# Design review: a minibinder for a Sphingobacterium cyclophilin-like protein

The target is a cyclophilin-like domain-containing protein from Sphingobacterium.

Target sequence: MKLKITKGDKVITAILYENPTTRDFIAQLPLTVDMEDFAGKEKIFYPPKKLSTTERKAVSDPKIGDINVYAPWGNIAIFYGSYSGSRDLIRIGKITEGMDSFNVTGTVKNVYFELVEQ

Starting binder: SIGDFTEEQISELIDFLWENFIVPAAAALLRAAGSDPSEEVREAVAEAKSIEHLRLRILRDRLLDERDRARQ

Predicted starting complex, target first:
Amino acid sequence: MKLKITKGDKVITAILYENPTTRDFIAQLPLTVDMEDFAGKEKIFYPPKKLSTTERKAVSDPKIGDINVYAPWGNIAIFYGSYSGSRDLIRIGKITEGMDSFNVTGTVKNVYFELVEQ
Amino acid sequence: SIGDFTEEQISELIDFLWENFIVPAAAALLRAAGSDPSEEVREAVAEAKSIEHLRLRILRDRLLDERDRARQ
Repeated sequence: MKLKITKGDKVITAILYENPTTRDFIAQLPLTVDMEDFAGKEKIFYPPKKLSTTERKAVSDPKIGDINVYAPWGNIAIFYGSYSGSRDLIRIGKITEGMDSFNVTGTVKNVYFELVEQ
Repeated sequence: SIGDFTEEQISELIDFLWENFIVPAAAALLRAAGSDPSEEVREAVAEAKSIEHLRLRILRDRLLDERDRARQ
């Protein structure tokens, strides 16, 4: 499955993995959200409907461009800087192109998330 | 012994620290900056707050790891 993210005039592409958490996220698309900065490492938002988080796995080696959910809080997190692993991150996808568009400080407003038709 | 704590109890302790210490401290810093803090000041406080939130996430992980070790 492919995800297209539009931030102003920038287009970012990602792939999405198959799991219950990802399916719950996909069911809410398309979305327009503001993404907040988290510790200079992640851009985050809370989806309007809660995601399933019962299938947890430790993320021992998260990479820049990973799209994860932090299960205790339920937020989507896109990693753009140095990272820290967590026993409760759920992998839902990864950025394949355009990652540098998230390497900015502060809130990113009006970010549009949509599934890409084949 | 940390082995006597549930995951829920550890998460509640972390949430308590966040809500009762970090959140009010960030609010107090913005008030101390004046009646209309600049955008630069607002962003610096928000960044500091999120760094402390990440540190609490890391602390939670370490407490859970230590609890699991104590239960073996």

Nothing here is measured experimentally: all structures and binding effects are computational predictions.

## Round 1: Leu54Ala, Asp61Ser, Asp65Gly

All three mutations fall on binder helix 2. Leu54 rests against target Phe38 and Ala39, Asp61 hydrogen-bonds to target Ser86 and lies against Arg87, and Asp65 forms a salt bridge with that arginine.

After these mutations, the binder is predicted to show a large loss in affinity. No reliable bound structure emerges. Shrinking a hydrophobic contact and removing negative charge near target Arg87 could both contribute. The starting sequence remains the working design.

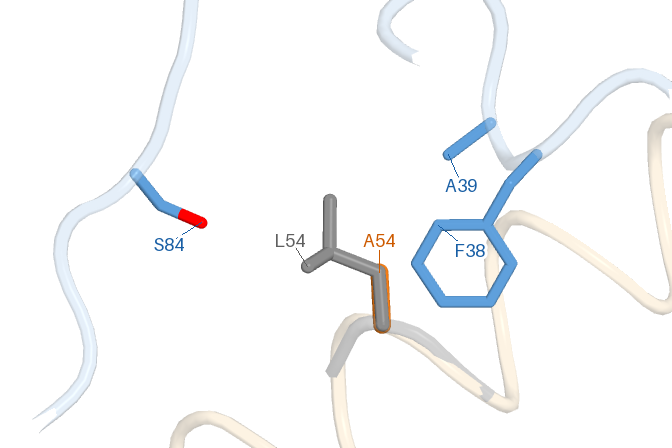
Leu54Ala overlaid on the earlier pose near target Phe38, Ala39 and Ser84, with the old side chain gray, the new one orange and target residues blue. Dashes in these pictures mark polar contacts in a single prediction; only those that persist from model to model count as bonds in the text.

## Round 2: Ile51Leu, Leu54Arg, Arg57Gly

Binder Ile51 touches target Ala39, and Leu54 covers Phe38 and Ala39. Binder Arg57 lies against the rings of target Phe38, Tyr70 and Trp73 and pairs with Glu42.

If the binder takes on these mutations, its engagement with the target will likely be severely impaired. Its placement becomes uncertain. Glycine removes the ring contacts and salt bridge while loosening the helix, and an arginine at 54, on a nonpolar patch, apparently cannot compensate. None is kept.

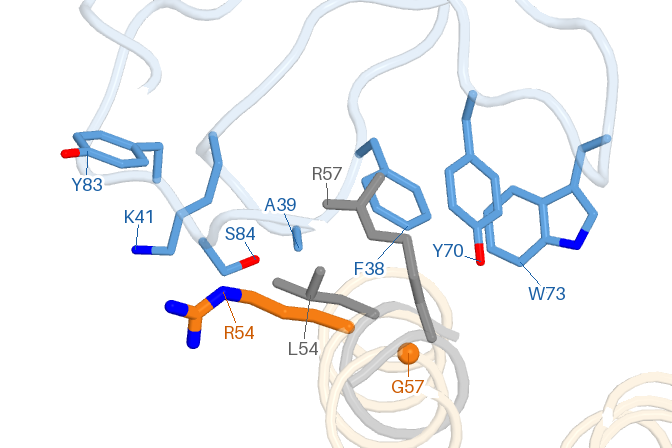
Arg57Gly and Leu54Arg overlaid on the earlier pose, with target Phe38, Ala39, Tyr70 and Trp73.

## Round 3: Arg57His

Here binder Arg57, with its aromatic neighbours and its salt bridge to target Glu42, changes alone.

Our model estimates that Arg57His sharply diminishes binding, leaving no trustworthy pose. Histidine is shorter and mostly neutral, so it probably cannot both lie among the rings and deliver a charge to the glutamate. Arginine stays.

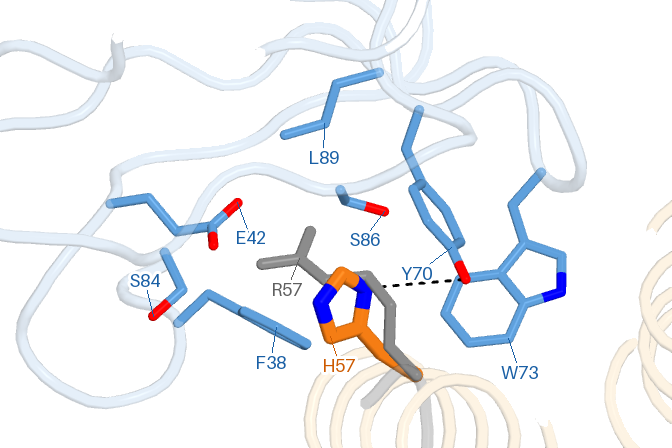
Arg57His with target Phe38, Glu42, Tyr70 and Trp73.

## Round 4: Ser50Ala, Asp61Leu, Leu64Val

Binder Ser50 touches target Phe38 and hydrogen-bonds to the backbone of Ala39. Binder Asp61 meets target Ser86 and Arg87, and Leu64 also leans on Arg87.

Were the binder to take on these mutations, the predicted result would be a major loss of binding. The complex is poorly defined. Alanine and leucine cannot make the side-chain hydrogen bonds they replace, and valine has less reach and suits a helix less well. The set is dropped.

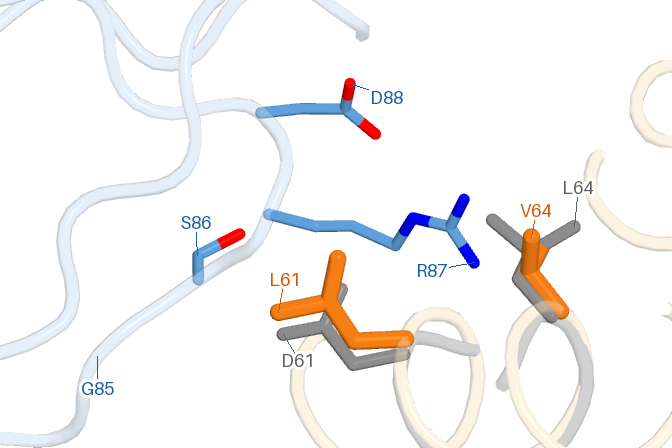
Asp61Leu and Leu64Val overlaid on the earlier pose, with target Gly85 through Asp88.

## Round 5: Glu7Phe, Leu54His, Asp65Glu

Glu7, on binder helix 1, pairs with target Arg56 but also sits near the like-charged Asp88. Binder Leu54 contacts target Phe38 and Ala39, and Asp65 pairs with Arg87.

The computed verdict is greatly reduced binding, with no dependable pose. Losing the charge at 7 or putting a polar ring at 54 seems more disruptive than lengthening the acid at 65, but the effects cannot be separated. The working design is unchanged.

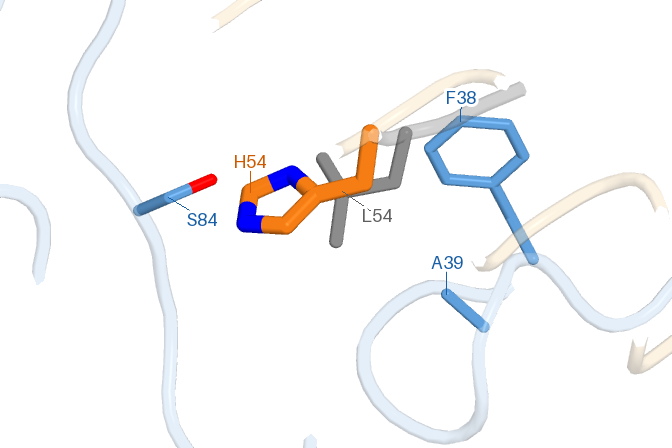
Leu54His overlaid on the earlier pose, with target Phe38, Ala39 and Ser84.

## Round 6: Thr6Ser, Trp18Ile, His53Gln

Binder Thr6, in a loop, and Trp18, on helix 1, make no lasting contact with the target. His53, on helix 2, touches target Phe38 and Trp73.

Predicted binding after these mutations improves. Ile18 now meets target Trp73, Gln53 keeps only the Phe38 contact, and Ser6 stays off the interface. A compact hydrophobic group on helix 1 may suit the target's tryptophan better than the histidine did, though no single mutation can be credited. All three enter the working design.

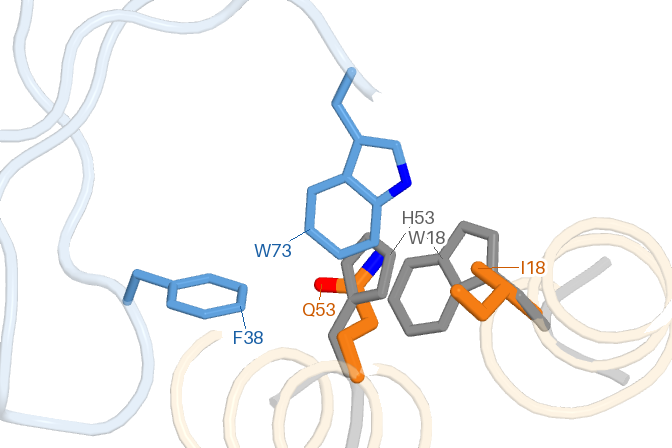
His53Gln and Trp18Ile with target Phe38 and Trp73.

## Round 7: Asp61Tyr, Asp68Ile

In the working design, binder Asp61 hydrogen-bonds to target Ser86 and the backbone of Arg87, close to the like-charged Asp88. Binder Asp68 forms a salt bridge with Arg87.

After these mutations, the binder is expected to show a steep drop in affinity relative to the working design. No convincing complex forms in the prediction. Both remove negative charge around target Arg87, and tyrosine may be too large against this loop. Both aspartates stay.

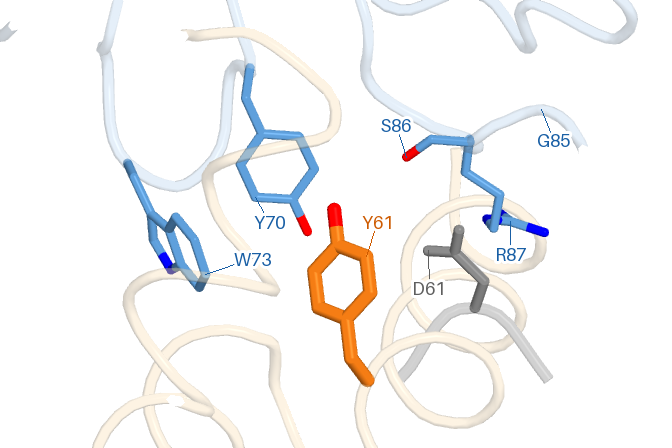
Asp61Tyr overlaid on the earlier pose, with target Tyr70, Trp73, Ser86 and Arg87.

## Round 8: Asp61Tyr, Leu64Arg

The same substitution of the loop-binding Asp61 now comes with a change at binder Leu64, which rests on target Arg87.

With this pair, engagement with the target will likely be badly impaired. The pose is again unresolved. Keeping Asp68 is not enough, and the new arginine could repel target Arg87. The pair is discarded.

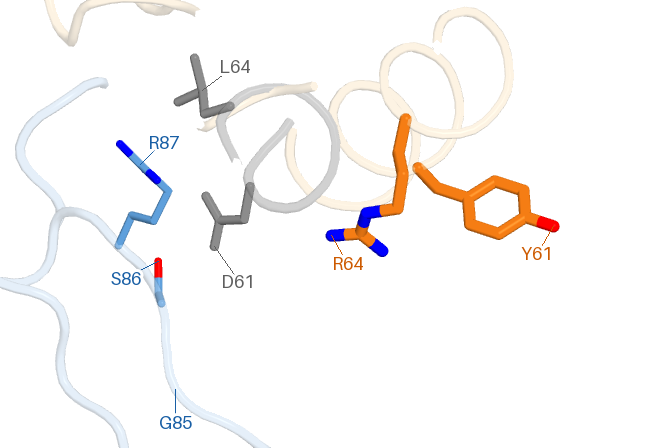
Asp61Tyr and Leu64Arg overlaid on the earlier pose, with target Gly85, Ser86 and Arg87.

## Round 9: Ile51Thr, Leu64Ile, Asp65Glu

Binder Ile51 contacts target Ala39, while Leu64 and Asp65 engage target Arg87 through packing and charge, respectively.

Our model estimates that these mutations greatly diminish binding, and it finds no reliable placement. The earlier contacts do not readily explain so large an effect from fairly mild changes. Lost nonpolar surface at 51 and altered shapes beside target Arg87 may add up. None is carried forward.

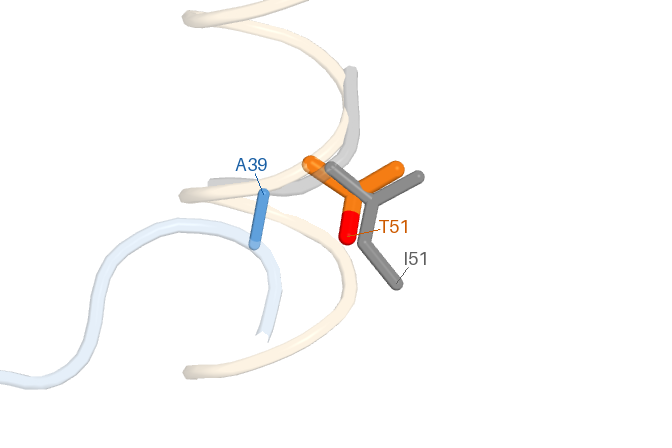
Ile51Thr overlaid on the earlier pose, with target Ala39.

## Round 10: Arg57Tyr

Binder Arg57 now lies against target Phe38 and Tyr70, pairs with Glu42 and hydrogen-bonds to Tyr83.

Were the binder to take on Arg57Tyr, the expected result would be a heavy loss of binding. No well-defined pose remains. Tyrosine offers a ring and a hydroxyl but no charge. Together with the histidine and glycine variants, this suggests that the site needs a long, positively charged side chain. Arg57 is retained.

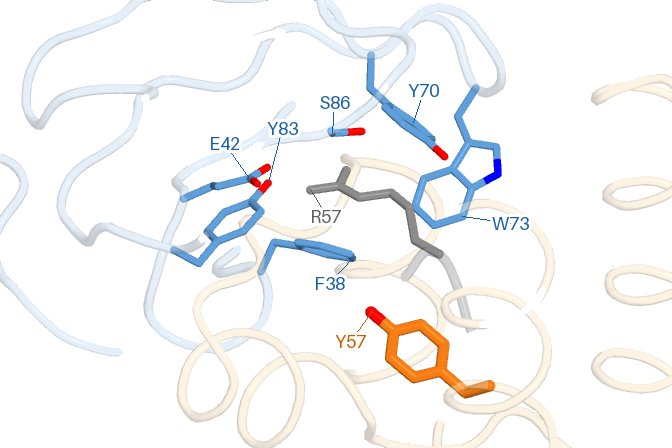
Arg57Tyr overlaid on the earlier pose, with target Phe38, Glu42, Tyr70 and Tyr83.

## Round 11: Ile18Lys, Arg60His, Asp65Gly

Binder Ile18 touches target Trp73. Binder Arg60 rests on target Pro72 and pairs with Asp88, despite the nearby positive Arg56. Binder Asp65 pairs with target Arg87.

The predicted verdict is much weaker binding, without a credible pose. The mutations put a charge at a hydrophobic contact and probably break the salt bridges at 60 and 65; any of these could matter. The working design stands.

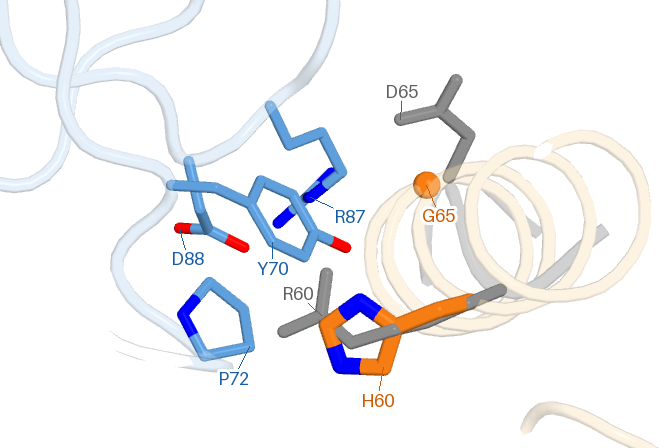
Arg60His and Asp65Gly overlaid on the earlier pose, with target Tyr70, Pro72, Arg87 and Asp88.

## Round 12: Asp61Gln

Binder Asp61, hydrogen-bonded to target Ser86 and the Arg87 backbone, changes alone.

Computed binding after Asp61Gln deteriorates markedly, and the binder has no dependable position. Glutamine can still hydrogen-bond and would ease any repulsion from target Asp88, but it is longer and neutral. The loop appears to want a short carboxylate, a reading that also fits the serine, leucine and tyrosine variants. Asp61 stays.

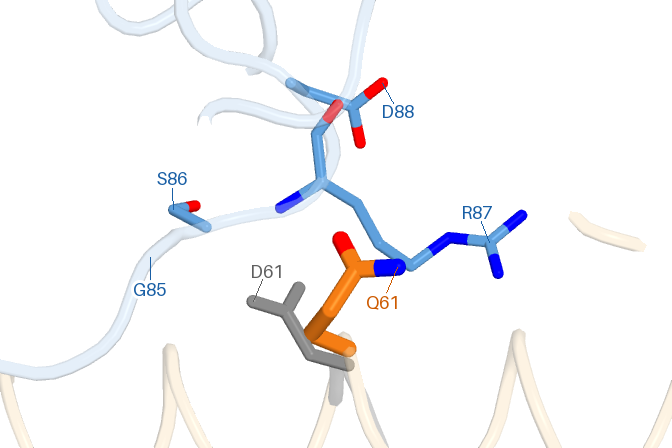
Asp61Gln overlaid on the earlier pose, with target Gly85 through Asp88.

## Round 13: Ser11Asp

Binder Ser11, on helix 1, has no persistent contact with the target.

After Ser11Asp, the binder is predicted to gain affinity over the working design. Asp11 only grazes target Arg56 and Pro72, and binder Glu7 loses its salt bridge to Arg56. Extra negative charge near that arginine may help, but the contacts alone do not explain the gain. Asp11 joins the working design.

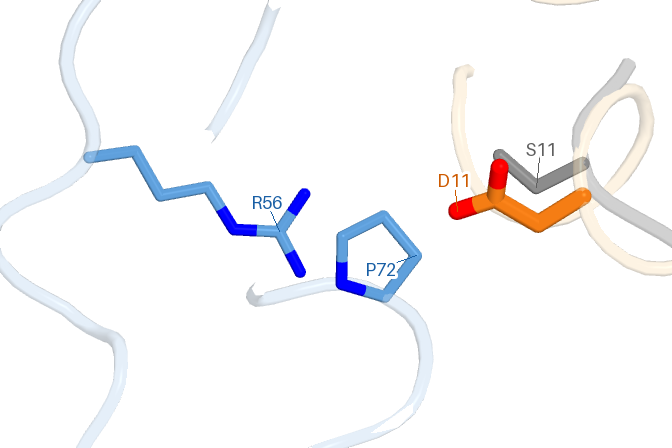
Ser11Asp with target Arg56 and Pro72.

## Round 14: Glu47Phe, Arg55Lys

Binder Glu47 and Arg55 both lie on helix 2, and neither contacts the target consistently.

If the binder takes on both mutations, its engagement with the target will likely be enhanced. Phe47 settles against target Ala39, Lys55 stays out of contact, and binder Glu43 gains a hydrogen bond to target Thr107. The phenylalanine plausibly extends the nonpolar face formed by Ile51 and Leu54, although it is not tested alone. Both are carried forward.

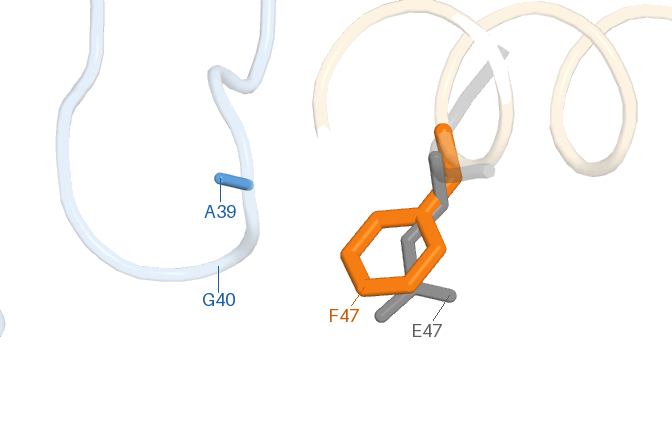
Glu47Phe with target Ala39 and Gly40.

## Round 15: Asp61Leu

At this stage, binder Asp61 lies against target Arg87 and hydrogen-bonds to its backbone.

Our model estimates that Asp61Leu strongly diminishes binding, with no reliable pose. Leucine branches like aspartate but cannot accept a hydrogen bond, so shape alone appears insufficient. This mutation may by itself account for the result in round 4. It is not adopted.

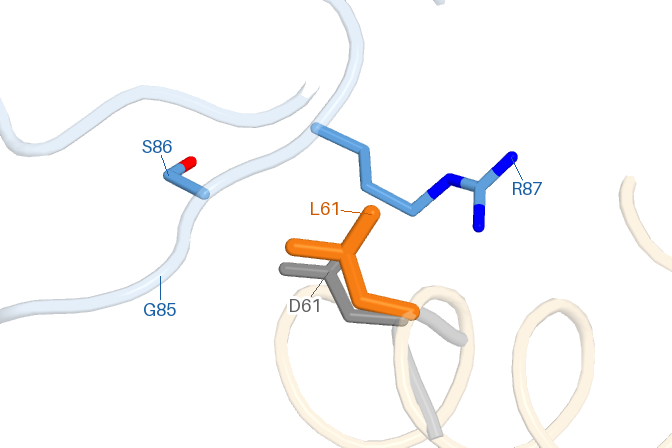
Asp61Leu overlaid on the earlier pose, with target Gly85, Ser86 and Arg87.

## Round 16: Ile22Val

Binder Ile22, on helix 1, makes no regular contact with the target.

Were the binder to take on Ile22Val, the predicted result would be essentially no change in binding. Val22 also stays clear of the target, so trimming one methyl group probably leaves the interface undisturbed. The working design keeps Ile22.

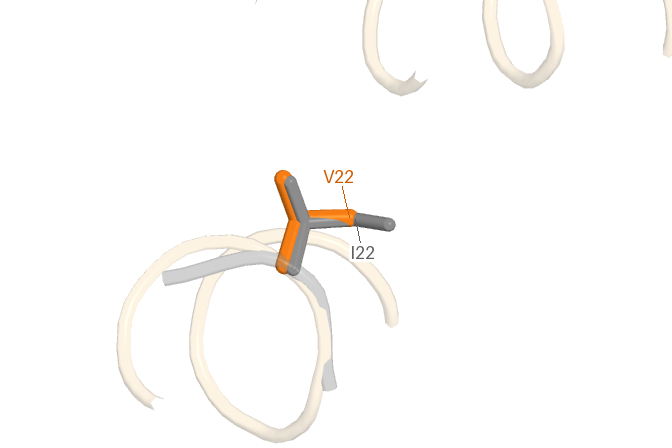
Ile22Val, with no target residue close enough to be drawn.

## The resulting design

The best design is the one from round 14, carrying Thr6Ser, Ser11Asp, Trp18Ile, Glu47Phe, His53Gln and Arg55Lys. It is predicted to bind far better than the start. Its interface is modelled with confidence and again includes the salt bridge from binder Glu7 to target Arg56.

Final binder: SIGDFSEEQIDELIDFLIENFIVPAAAALLRAAGSDPSEEVREAVAFAKSIEQLKLRILRDRLLDERDRARQ

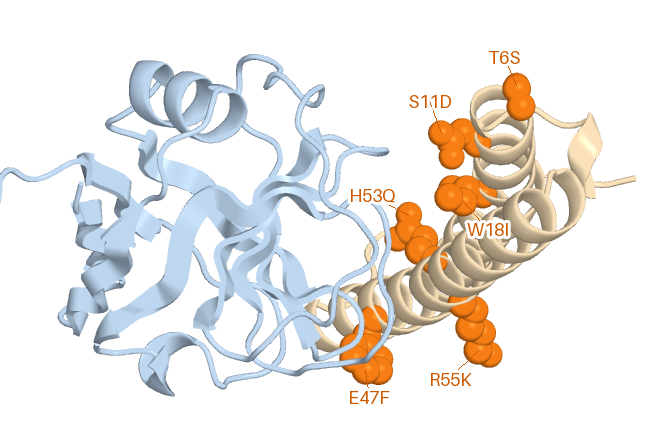
The whole final complex, with the target pale blue, the binder pale orange and side chains that differ from the start as orange spheres.

## What this target wants

The predictions favor a binder anchored through helix 2, most clearly at two positions. Position 57 calls for arginine, which lies against target Phe38 and Tyr70 while reaching Glu42 and Tyr83. Position 61 calls for aspartate against the backbone of target Arg87. Single substitutions at either position bring large predicted losses.

The other preferences are less certain because they rest on combined mutations. Target Phe38 and Ala39 appear to suit a nonpolar face of binder Phe47, Ile51 and Leu54, with Ser50 supplying a hydrogen bond. Target Arg87 is met by binder Leu64 and the acids Asp65 and Asp68, target Asp88 by binder Arg60, and target Trp73 by binder Ile18.

The predictions argue against replacing Arg57 with a ring, neutralizing Asp61, or changing several central contacts at once. Every predicted gain involves positions that previously made no steady contact. The favored approach is therefore to preserve the centre and build at its edges, with hydrophobic groups near target Ala39 and Trp73 and an acid near target Arg56.